A binder for this site on a hemerythrin domain-containing protein from Nitriliruptoria faces a mixed chemical problem: it must cover hydrophobic side chains on several helices and a loop while accommodating the charged groups around them. The starting design is a 66-residue helical minibinder.

Target sequence: MELTGVPNAVESAKTRRAGMHQLLVELEEAIAAATPGREGAWREQVGASLNRLSGSFAHHVAATEAPDGLFDQVRRRAPRLDGRCRRLARDHRSIAEELAAALAALDGDVEEIRERVLATLARLARHRQLGADLVYEAYDVDLGGSD

Starting binder sequence: SEEMSEEEREELKDRIADLMQLLLDIVSVAKKSGDEKAVEKLESFLEELKNNPTPETVQYIRDALR

Predicted structure:
């Protein structure tokens, strides 16, 4: 970092954001893999991916909900968005519960595990979109064409 | 921006949202470490994105964060 003592903070945030995206891709690939003759390996791989994603997601929750974290910064900038911050915080707990339930169900039916994990991934995708919308709204960004 | 297609506008919107979230995460860490100069600079980047939401601004800020 050329001007400040920020370089560790920048690298940490970049690494965390890139890491979660990669873990989502890895989990999607793991659950899609064929199981004939390799069901045990499949369960092990899916379980490992779910554990890594769960840890990464817990870190995301802690960072966004912390004092002076993303939600506090949004509320300070745009107090009218407090309700949306609270909704996203509730979504954090729901997603964490779904990840834990998927881990607890790893000994069950393969197709049932796939369906559960796919639903959780869809939930995460919607959550990430709502987070992007929140930040956009908080800063009232106006792209061209509507200037 | 004058004549961006709807698809181009959506892509820029996503790039801006991603960069803003990155900046907010870094502000949080800078505040915890008490680096007030870093906080001030990072918050100026957020205001610049609001005021000038262009691909050039996105690239400028990402370069400054290297």
């Amino acid at each position: 970092m050329e001007l400040t003592g920020v370089p560790n903070a920048v690298e940490s945030a970049k690494t965390r954001r890139a890491g979660m995206h990669q873990l989502l891709v890895e989990l999607e690939e793991a659950i899609a893999a064929a199981t004939p003759g390799r069901e045990g390996a499949w369960r092990e791989q899916v379980g490992a991916s779910l554990n890594r994603l769960s840890g990464s997601f817990a870190h995301h929750v802690a960072a966004t909900e912390a004092p002076d974290g993303l939600f506090d910064q949004v509320r300070r900038r745009a107090p009218r968005l407090d309700g949306r911050c609270r909704r996203l915080a509730r979504d954090h707990r729901s997603i964490a519960e779904e990840l834990a339930a998927a881990l607890a169900a790893l000994d069950g039916d393969v197709e049932e595990i796939r369906e559960r994990v796919l639903a959780t991934l869809a939930r995460l995708a919607r959550h990430r979109q709502l987070g992007a919308d929140l930040v956009y709204e908080a800063y009232d960004v106006d792209l061209g064409g509507s200037d | 921006s004058e004549e961006m297609s709807e698809e181009e506008r959506e892509e820029l919107k996503d790039r801006i949202a991603d960069l803003m979230q990155l900046l907010l995460d870094i502000v949080s860490v800078a505040k915890k470490s008490g680096d007030e100069k870093a906080v001030e600079k990072l918050e100026s980047f957020l205001e610049e994105l609001k005021n000038n939401p262009t691909p050039e601004t996105v690239q400028y800020i990402r370069d400054a964060l290297r």

All structures and binding effects here are computed, and none is measured. Substitutions are always in the binder, and each step is compared with the current lead, initially the starting design.

## Step 1: positions 21 and 24

Q: In helix 1, Gln21 lies against target Arg17, Leu70 and Val135, while Leu24 meets target Leu70, Gln73, Val135 and Tyr139. What do p.Gln21Lys and p.Leu24Tyr do?

A: The pair is predicted to impair binding severely and is dropped. No reliable pose emerges. Lysine may bring charge into a largely hydrophobic patch, and tyrosine may crowd it.

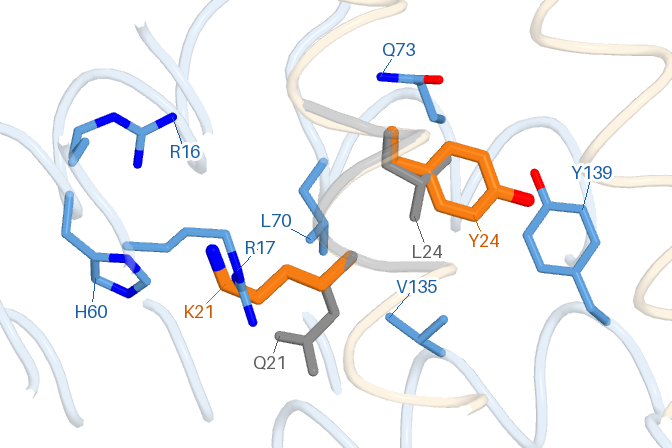
p.Gln21Lys and p.Leu24Tyr are laid onto the earlier pose near target Arg17, Leu70, Gln73 and Val135, with old side chains gray, new ones orange and target residues blue. Here and below, any dashes link polar atoms that lie close in one sampled model; the discussion ignores those that don't recur across predictions.

## Step 2: positions 22 and 24

Q: Leu22, also in helix 1, rests on target Ala13, Lys14 and Arg17. How does p.Leu22Ala fare with p.Leu24Phe, beside target Gln73 and Val135?

A: The calculation strongly disfavors them, leaving the lead unchanged. The placement is uncertain, but alanine probably gives up useful surface, and phenylalanine may fit as poorly as tyrosine.

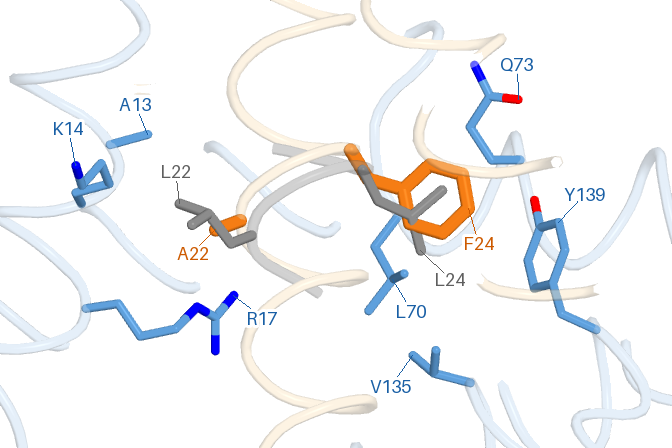
p.Leu22Ala and p.Leu24Phe appear with target Ala13, Lys14, Arg17, Gln73 and Val135.

## Step 3: positions 13 and 66

Q: Lys13 in helix 1 contacts target Tyr136 and Leu143, and terminal Arg66 grazes target Glu2. What follows from p.Lys13Asn and p.Arg66Ser?

A: Predicted affinity decreases sharply, so neither stays. Asn13 keeps Tyr136 but loses Leu143, and Ser66 brushes target Lys14. Lysine's long hydrocarbon stem may be what is missed.

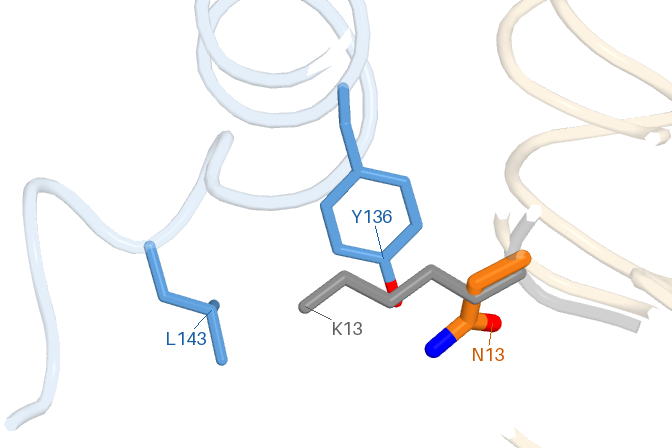
p.Lys13Asn is shown beside target Tyr136 and Leu143.

## Step 4: positions 18 and 33

Q: In helix 1, Asp18 forms a salt bridge with target Arg17, and Ser33 has no lasting partner. What about p.Asp18Glu with p.Ser33Glu?

A: This pair is predicted to be helpful and enters the lead. Glu18 keeps the bridge, Glu33 skims target Gly5, and binder Asp25 gains a bridge to Arg17. Better charge pairing may explain the gain.

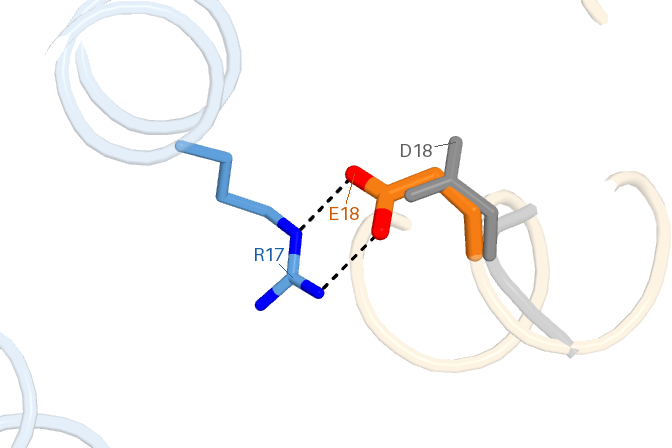
p.Asp18Glu is shown with target Arg17.

## Step 5: positions 27 and 46

Q: Val27 in helix 1 touches target Gln73, and Leu46 in helix 2 touches target Tyr139. How do p.Val27His and p.Leu46Lys compare?

A: They are predicted to impair binding and are discarded. Both keep those contacts and hydrogen-bond to Gln73. The new bonds may not repay the cost of stripping water from polar groups.

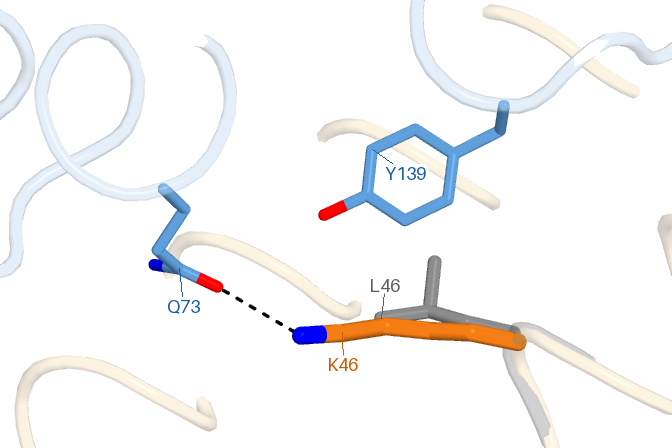
p.Leu46Lys is shown with target Gln73 and Tyr139.

## Step 6: positions 21 and 22

Q: Gln21 sits against target Arg17, Leu70 and Val135, and Leu22 against target Ala13, Lys14 and Arg17. What happens with p.Gln21Val and p.Leu22Phe?

A: Predicted affinity increases, and both are carried forward. Val21 nestles against target Ala132 and Val135, while Phe22 keeps leucine's partners. Binder Lys50 gains hydrogen bonds to the backbone of target Tyr139 and Asp140. Valine plausibly suits its nonpolar neighbors, and the ring may cover the lysine and arginine stems more fully, though their contributions cannot be separated.

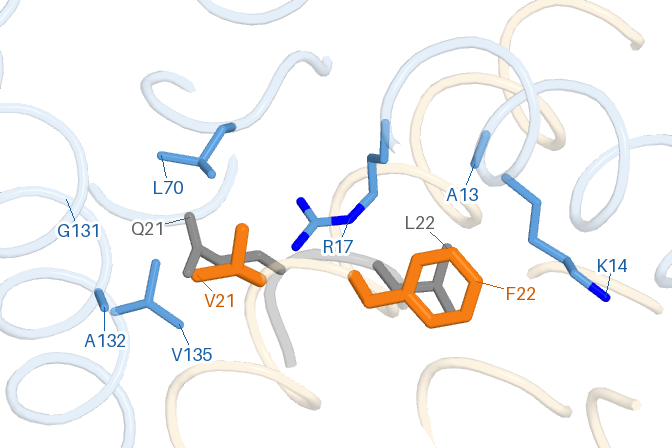
p.Gln21Val and p.Leu22Phe appear with target Ala13, Lys14, Arg17, Ala132 and Val135.

## Step 7: positions 17, 21 and 27

Q: Along helix 1, Ala17 meets target Ala132 and Tyr136, Val21 meets Ala132 and Val135, and Val27 meets Gln73. What comes of p.Ala17Met, p.Val21Met and p.Val27Ser?

A: The trio is predicted to be very harmful and is set aside. The methionines keep the old partners, Met21 adds target Leu70, and Ser27 nearly loses Gln73. Binder Lys31 loses its salt bridge to target Asp68. Extra bulk may prevent the helix from seating closely.

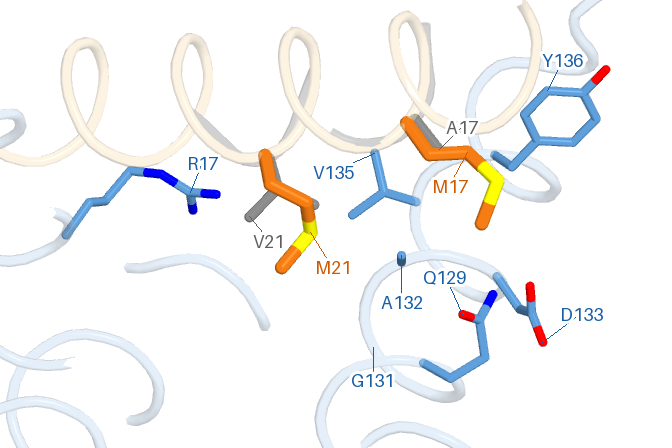
p.Ala17Met and p.Val21Met appear with target Ala132, Val135 and Tyr136.

## Step 8: positions 9, 14 and 18

Q: These helix 1 residues make only glancing contacts: Arg9 with target Leu143, Gly144 and Gly145, Asp14 with target Gln129, and Glu18 with target Arg17. What do p.Arg9Lys, p.Asp14Gln and p.Glu18Asp do?

A: The calculation favors them, and all join the lead. Lys9 hydrogen-bonds to the Gly144 backbone and Gln14 to Gln129, while Asp18 brushes target Arg17 and Ala132. The new bonds probably help by securing the interface's edge.

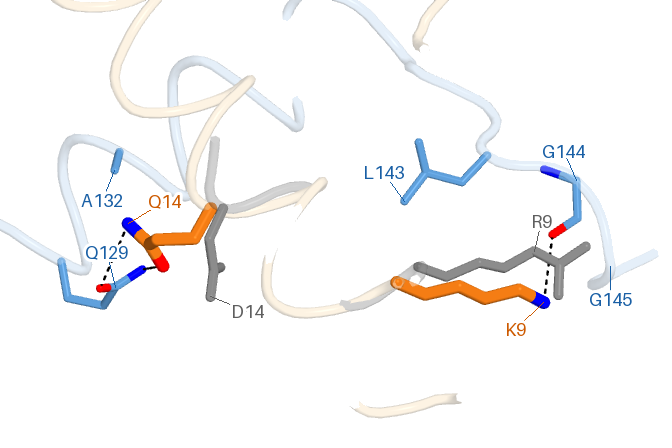
p.Arg9Lys and p.Asp14Gln appear with target Gln129, Leu143, Gly144 and Gly145.

## Step 9: positions 24 and 47

Q: Leu24 touches target Val135 and Gln73, with a backbone hydrogen bond to the latter. Glu47 in helix 2 pairs with target Arg77. How do p.Leu24Pro and p.Glu47Met fare?

A: A large loss of affinity is predicted, so the lead stands. The model cannot place this variant reliably. Proline likely distorts helix 1, and methionine cannot form the salt bridge.

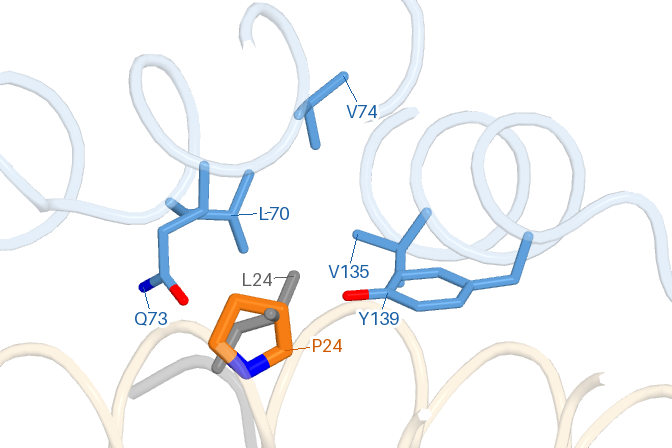
p.Leu24Pro is laid onto the earlier pose near target Leu70, Gln73 and Val135.

## Step 10: positions 32 and 49

Q: Lys32 in helix 1 has no steady partner, and Leu49 in helix 2 just reaches target Val141. What about p.Lys32Ile with p.Leu49Met?

A: Both are dropped, being strongly disfavored by the calculation. Their own contacts are unchanged, yet binder Lys9 and Lys50 lose hydrogen bonds to target Gly144 and Tyr139. Local contacts do not explain this; the binder's internal packing may shift.

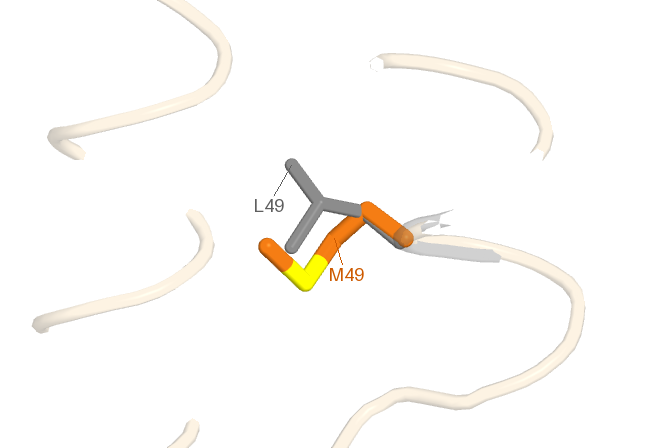
p.Leu49Met is shown with no target residue near enough to draw.

## Step 11: positions 18 and 21

Q: Asp18 grazes target Arg17 and Ala132, and Val21 rests on target Ala132 and Val135. What follows from p.Asp18Glu and p.Val21Met?

A: Predicted affinity decreases, and the lead is retained. Glu18 only skims Arg17, while Met21 keeps valine's partners. Glu18 belonged to earlier leads, so suspicion falls more on methionine, whose long, flexible chain may fit less snugly.

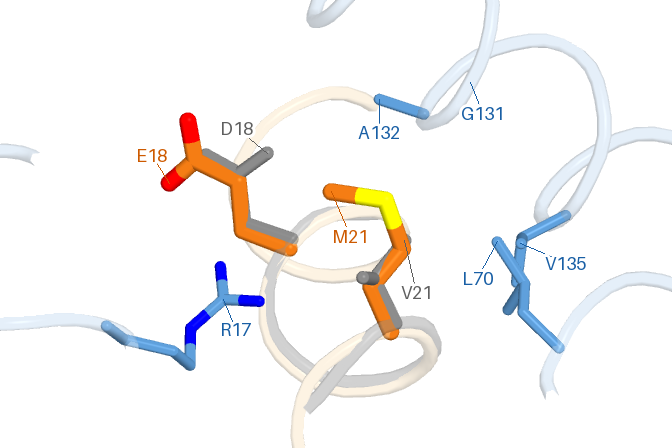
p.Asp18Glu and p.Val21Met appear with target Arg17, Ala132 and Val135.

## Step 12: positions 14 and 26

Q: Gln14 hydrogen-bonds to target Gln129, and Ile26 in helix 1 lies on target Ala9 and Val10. What do p.Gln14Met and p.Ile26Phe do?

A: They are predicted to impair binding greatly and are not kept. The pose shifts: Met14 meets target Arg128 and Ala132, Phe26 meets target Val10, Ala13 and Lys14, and binder Val21 loses its partners. The ring may lever the helix out of position.

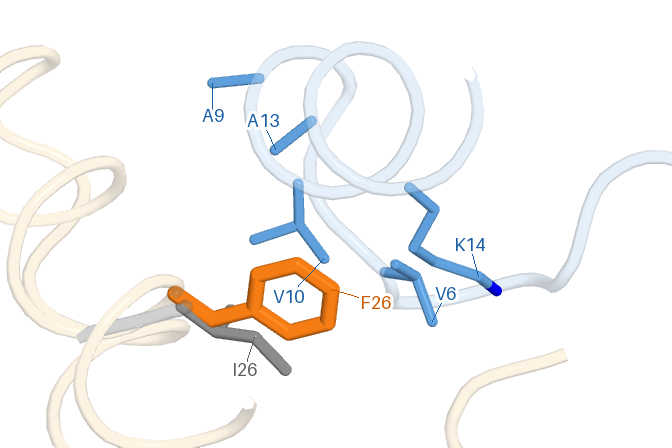
p.Ile26Phe is shown with target Ala9, Val10, Ala13 and Lys14.

## Step 13: positions 17, 22 and 31

Q: In helix 1, Ala17 faces target Ala132 and Tyr136, Phe22 covers target Ala13, Lys14 and Arg17, and Lys31 touches target Asp68 near Arg76. How do p.Ala17Leu, p.Phe22His and p.Lys31Arg fare?

A: The calculation heavily disfavors the set, which is abandoned. Without a dependable pose, the reasons are tentative: leucine may be too large, and histidine too polar.

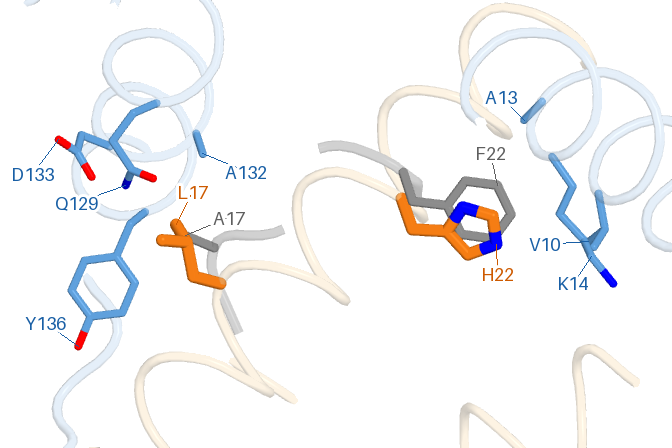
p.Ala17Leu and p.Phe22His appear with target Ala13, Lys14, Ala132 and Tyr136.

## Step 14: positions 21 and 38

Q: Val21 contacts target Ala132 and Val135, and Ala38 in helix 2 contacts target Val6. What happens with p.Val21Asp and p.Ala38Glu?

A: Predicted affinity falls steeply, and neither is adopted. No trustworthy complex results. Both put carboxylates against hydrocarbon, where losing water is probably costly.

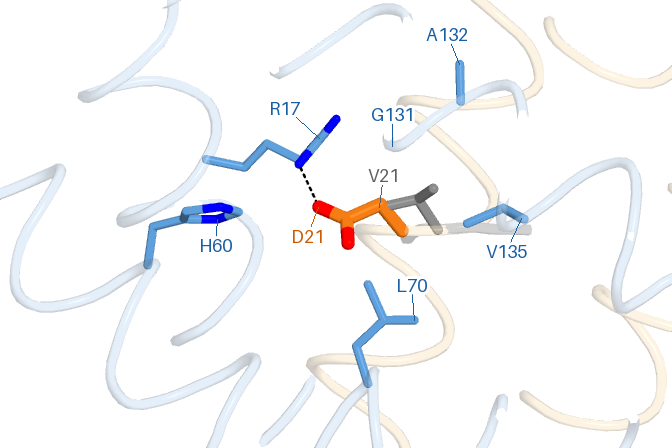
p.Val21Asp is shown with target Leu70, Ala132 and Val135.

## Step 15: positions 33 and 37

Q: Glu33 in helix 1 brushes target Gly5 and Asn8, while Lys37 in helix 2 has no regular partner. What about p.Glu33Gln with p.Lys37Glu?

A: The pair is predicted to be harmless but no improvement, so the lead stays. Gln33 also grazes target Ala9, and Glu37 finds no steady contact. Both probably remain mostly in water.

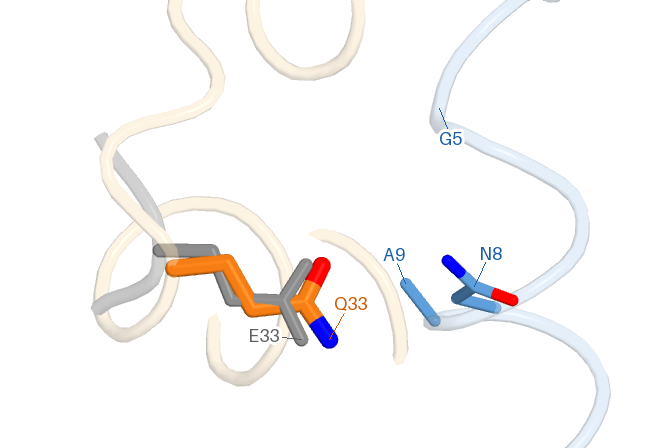
p.Glu33Gln is shown with target Gly5, Asn8 and Ala9.

## Step 16: positions 20 and 49

Q: Met20 in helix 1 lies among target Val135, Tyr139 and Val141, and Leu49 skims Val141. What comes of p.Met20Arg and p.Leu49Phe?

A: They are predicted to be very harmful and are discarded. The binder's position becomes uncertain. Arginine likely buries a charge in a hydrophobic patch, and phenylalanine may disturb packing within the binder.

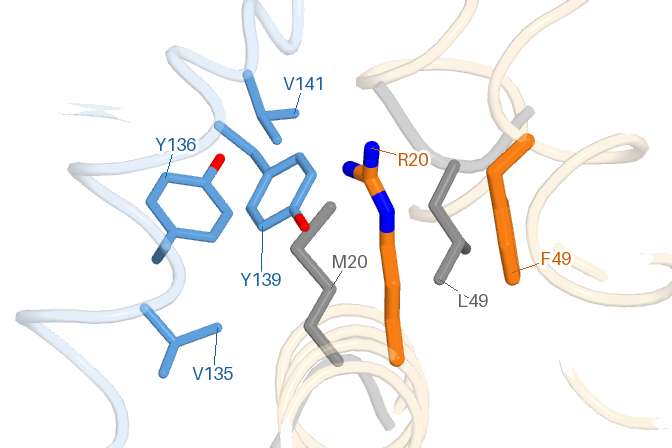
p.Met20Arg and p.Leu49Phe are laid onto the earlier pose near target Val135, Tyr139 and Val141.

## Step 17: positions 9 and 17

Q: Lys9 hydrogen-bonds to the target Gly144 backbone, and Ala17 sits against target Ala132 and Tyr136. How do p.Lys9Arg and p.Ala17Asp compare?

A: Strongly disfavored by the calculation, they are left out. No convincing pose is found. Earlier leads accommodated Arg9, so the likelier cause is aspartate, a charge in a tight spot near target Asp133.

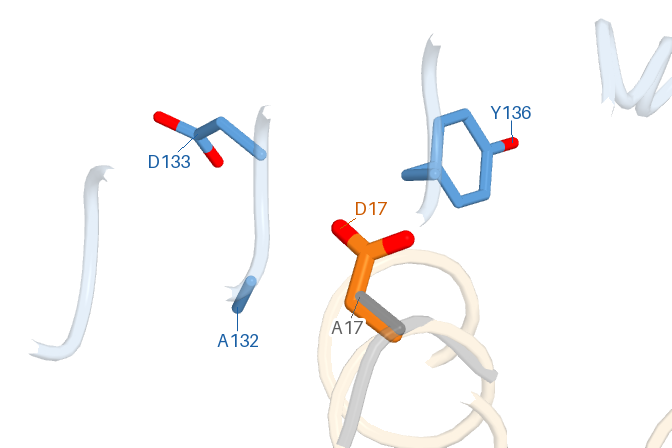
p.Ala17Asp is laid onto the earlier pose near target Ala132, Asp133 and Tyr136.

## Step 18: positions 14 and 46

Q: Gln14 hydrogen-bonds to target Gln129, and Leu46 leans on target Tyr139. What do p.Gln14Ser and p.Leu46Phe do?

A: Predicted affinity decreases greatly, and the lead holds. Ser14 has no lasting contact. Phe46 still meets Tyr139, but binder Lys50 loses its bonds to the backbone of target Tyr139 and Asp140. Serine is probably too short, and the ring may displace Lys50.

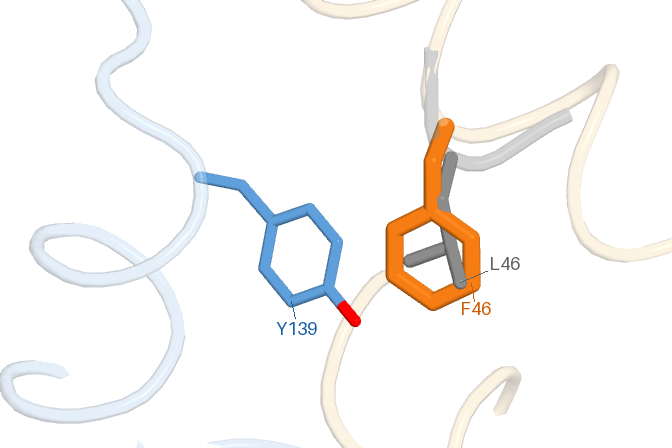
p.Leu46Phe is shown with target Tyr139.

## The resulting design

The best design comes from step 8 and is predicted to bind far better than the start, with a confidently modelled interface. It carries p.Arg9Lys, p.Asp14Gln, p.Gln21Val, p.Leu22Phe and p.Ser33Glu, with position 18 back at aspartate.

Final binder sequence: SEEMSEEEKEELKQRIADLMVFLLDIVSVAKKEGDEKAVEKLESFLEELKNNPTPETVQYIRDALR

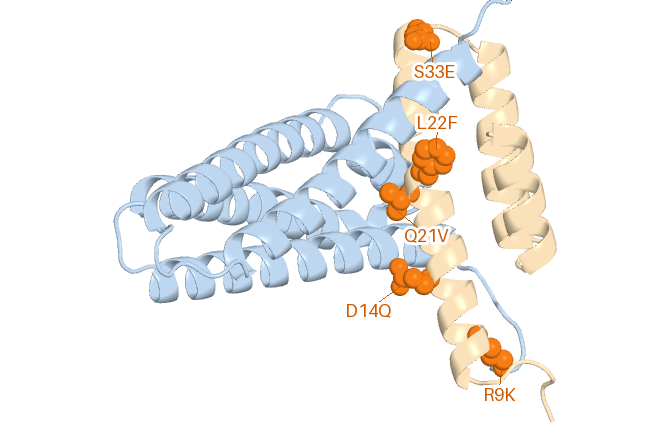
The whole final complex is shown with the target pale blue, the binder pale orange and side chains that differ from the start as orange spheres.

## What this target wants

Substitutions always came in groups, so preferences at single positions are inferences. The predictions favor a closely fitted hydrophobic face on helix 1: tiny Ala17, compact Val21 and nonpolar Met20 and Leu24 against target Ala132, Val135, Tyr136 and Tyr139. Phe22 and Ile26 cover the target helix running from Ala9 to Arg17, while binder Lys13 and Leu46 rest on target Tyr136 and Tyr139, respectively.

At the rim, the favored design uses polar groups with suitable reach. Binder Lys9 and Lys50 donate hydrogen bonds to the target backbone, Gln14 pairs with target Gln129, and Asp25 and Glu47 meet target arginines. Binder positions 33 and 37 appear tolerant.

The predictions argue against charge at binder positions 17, 20 and 21, anything larger than alanine at 17, methionine at 21, aromatic rings at 24, 26 and 46, proline within helix 1, and replacing Leu49.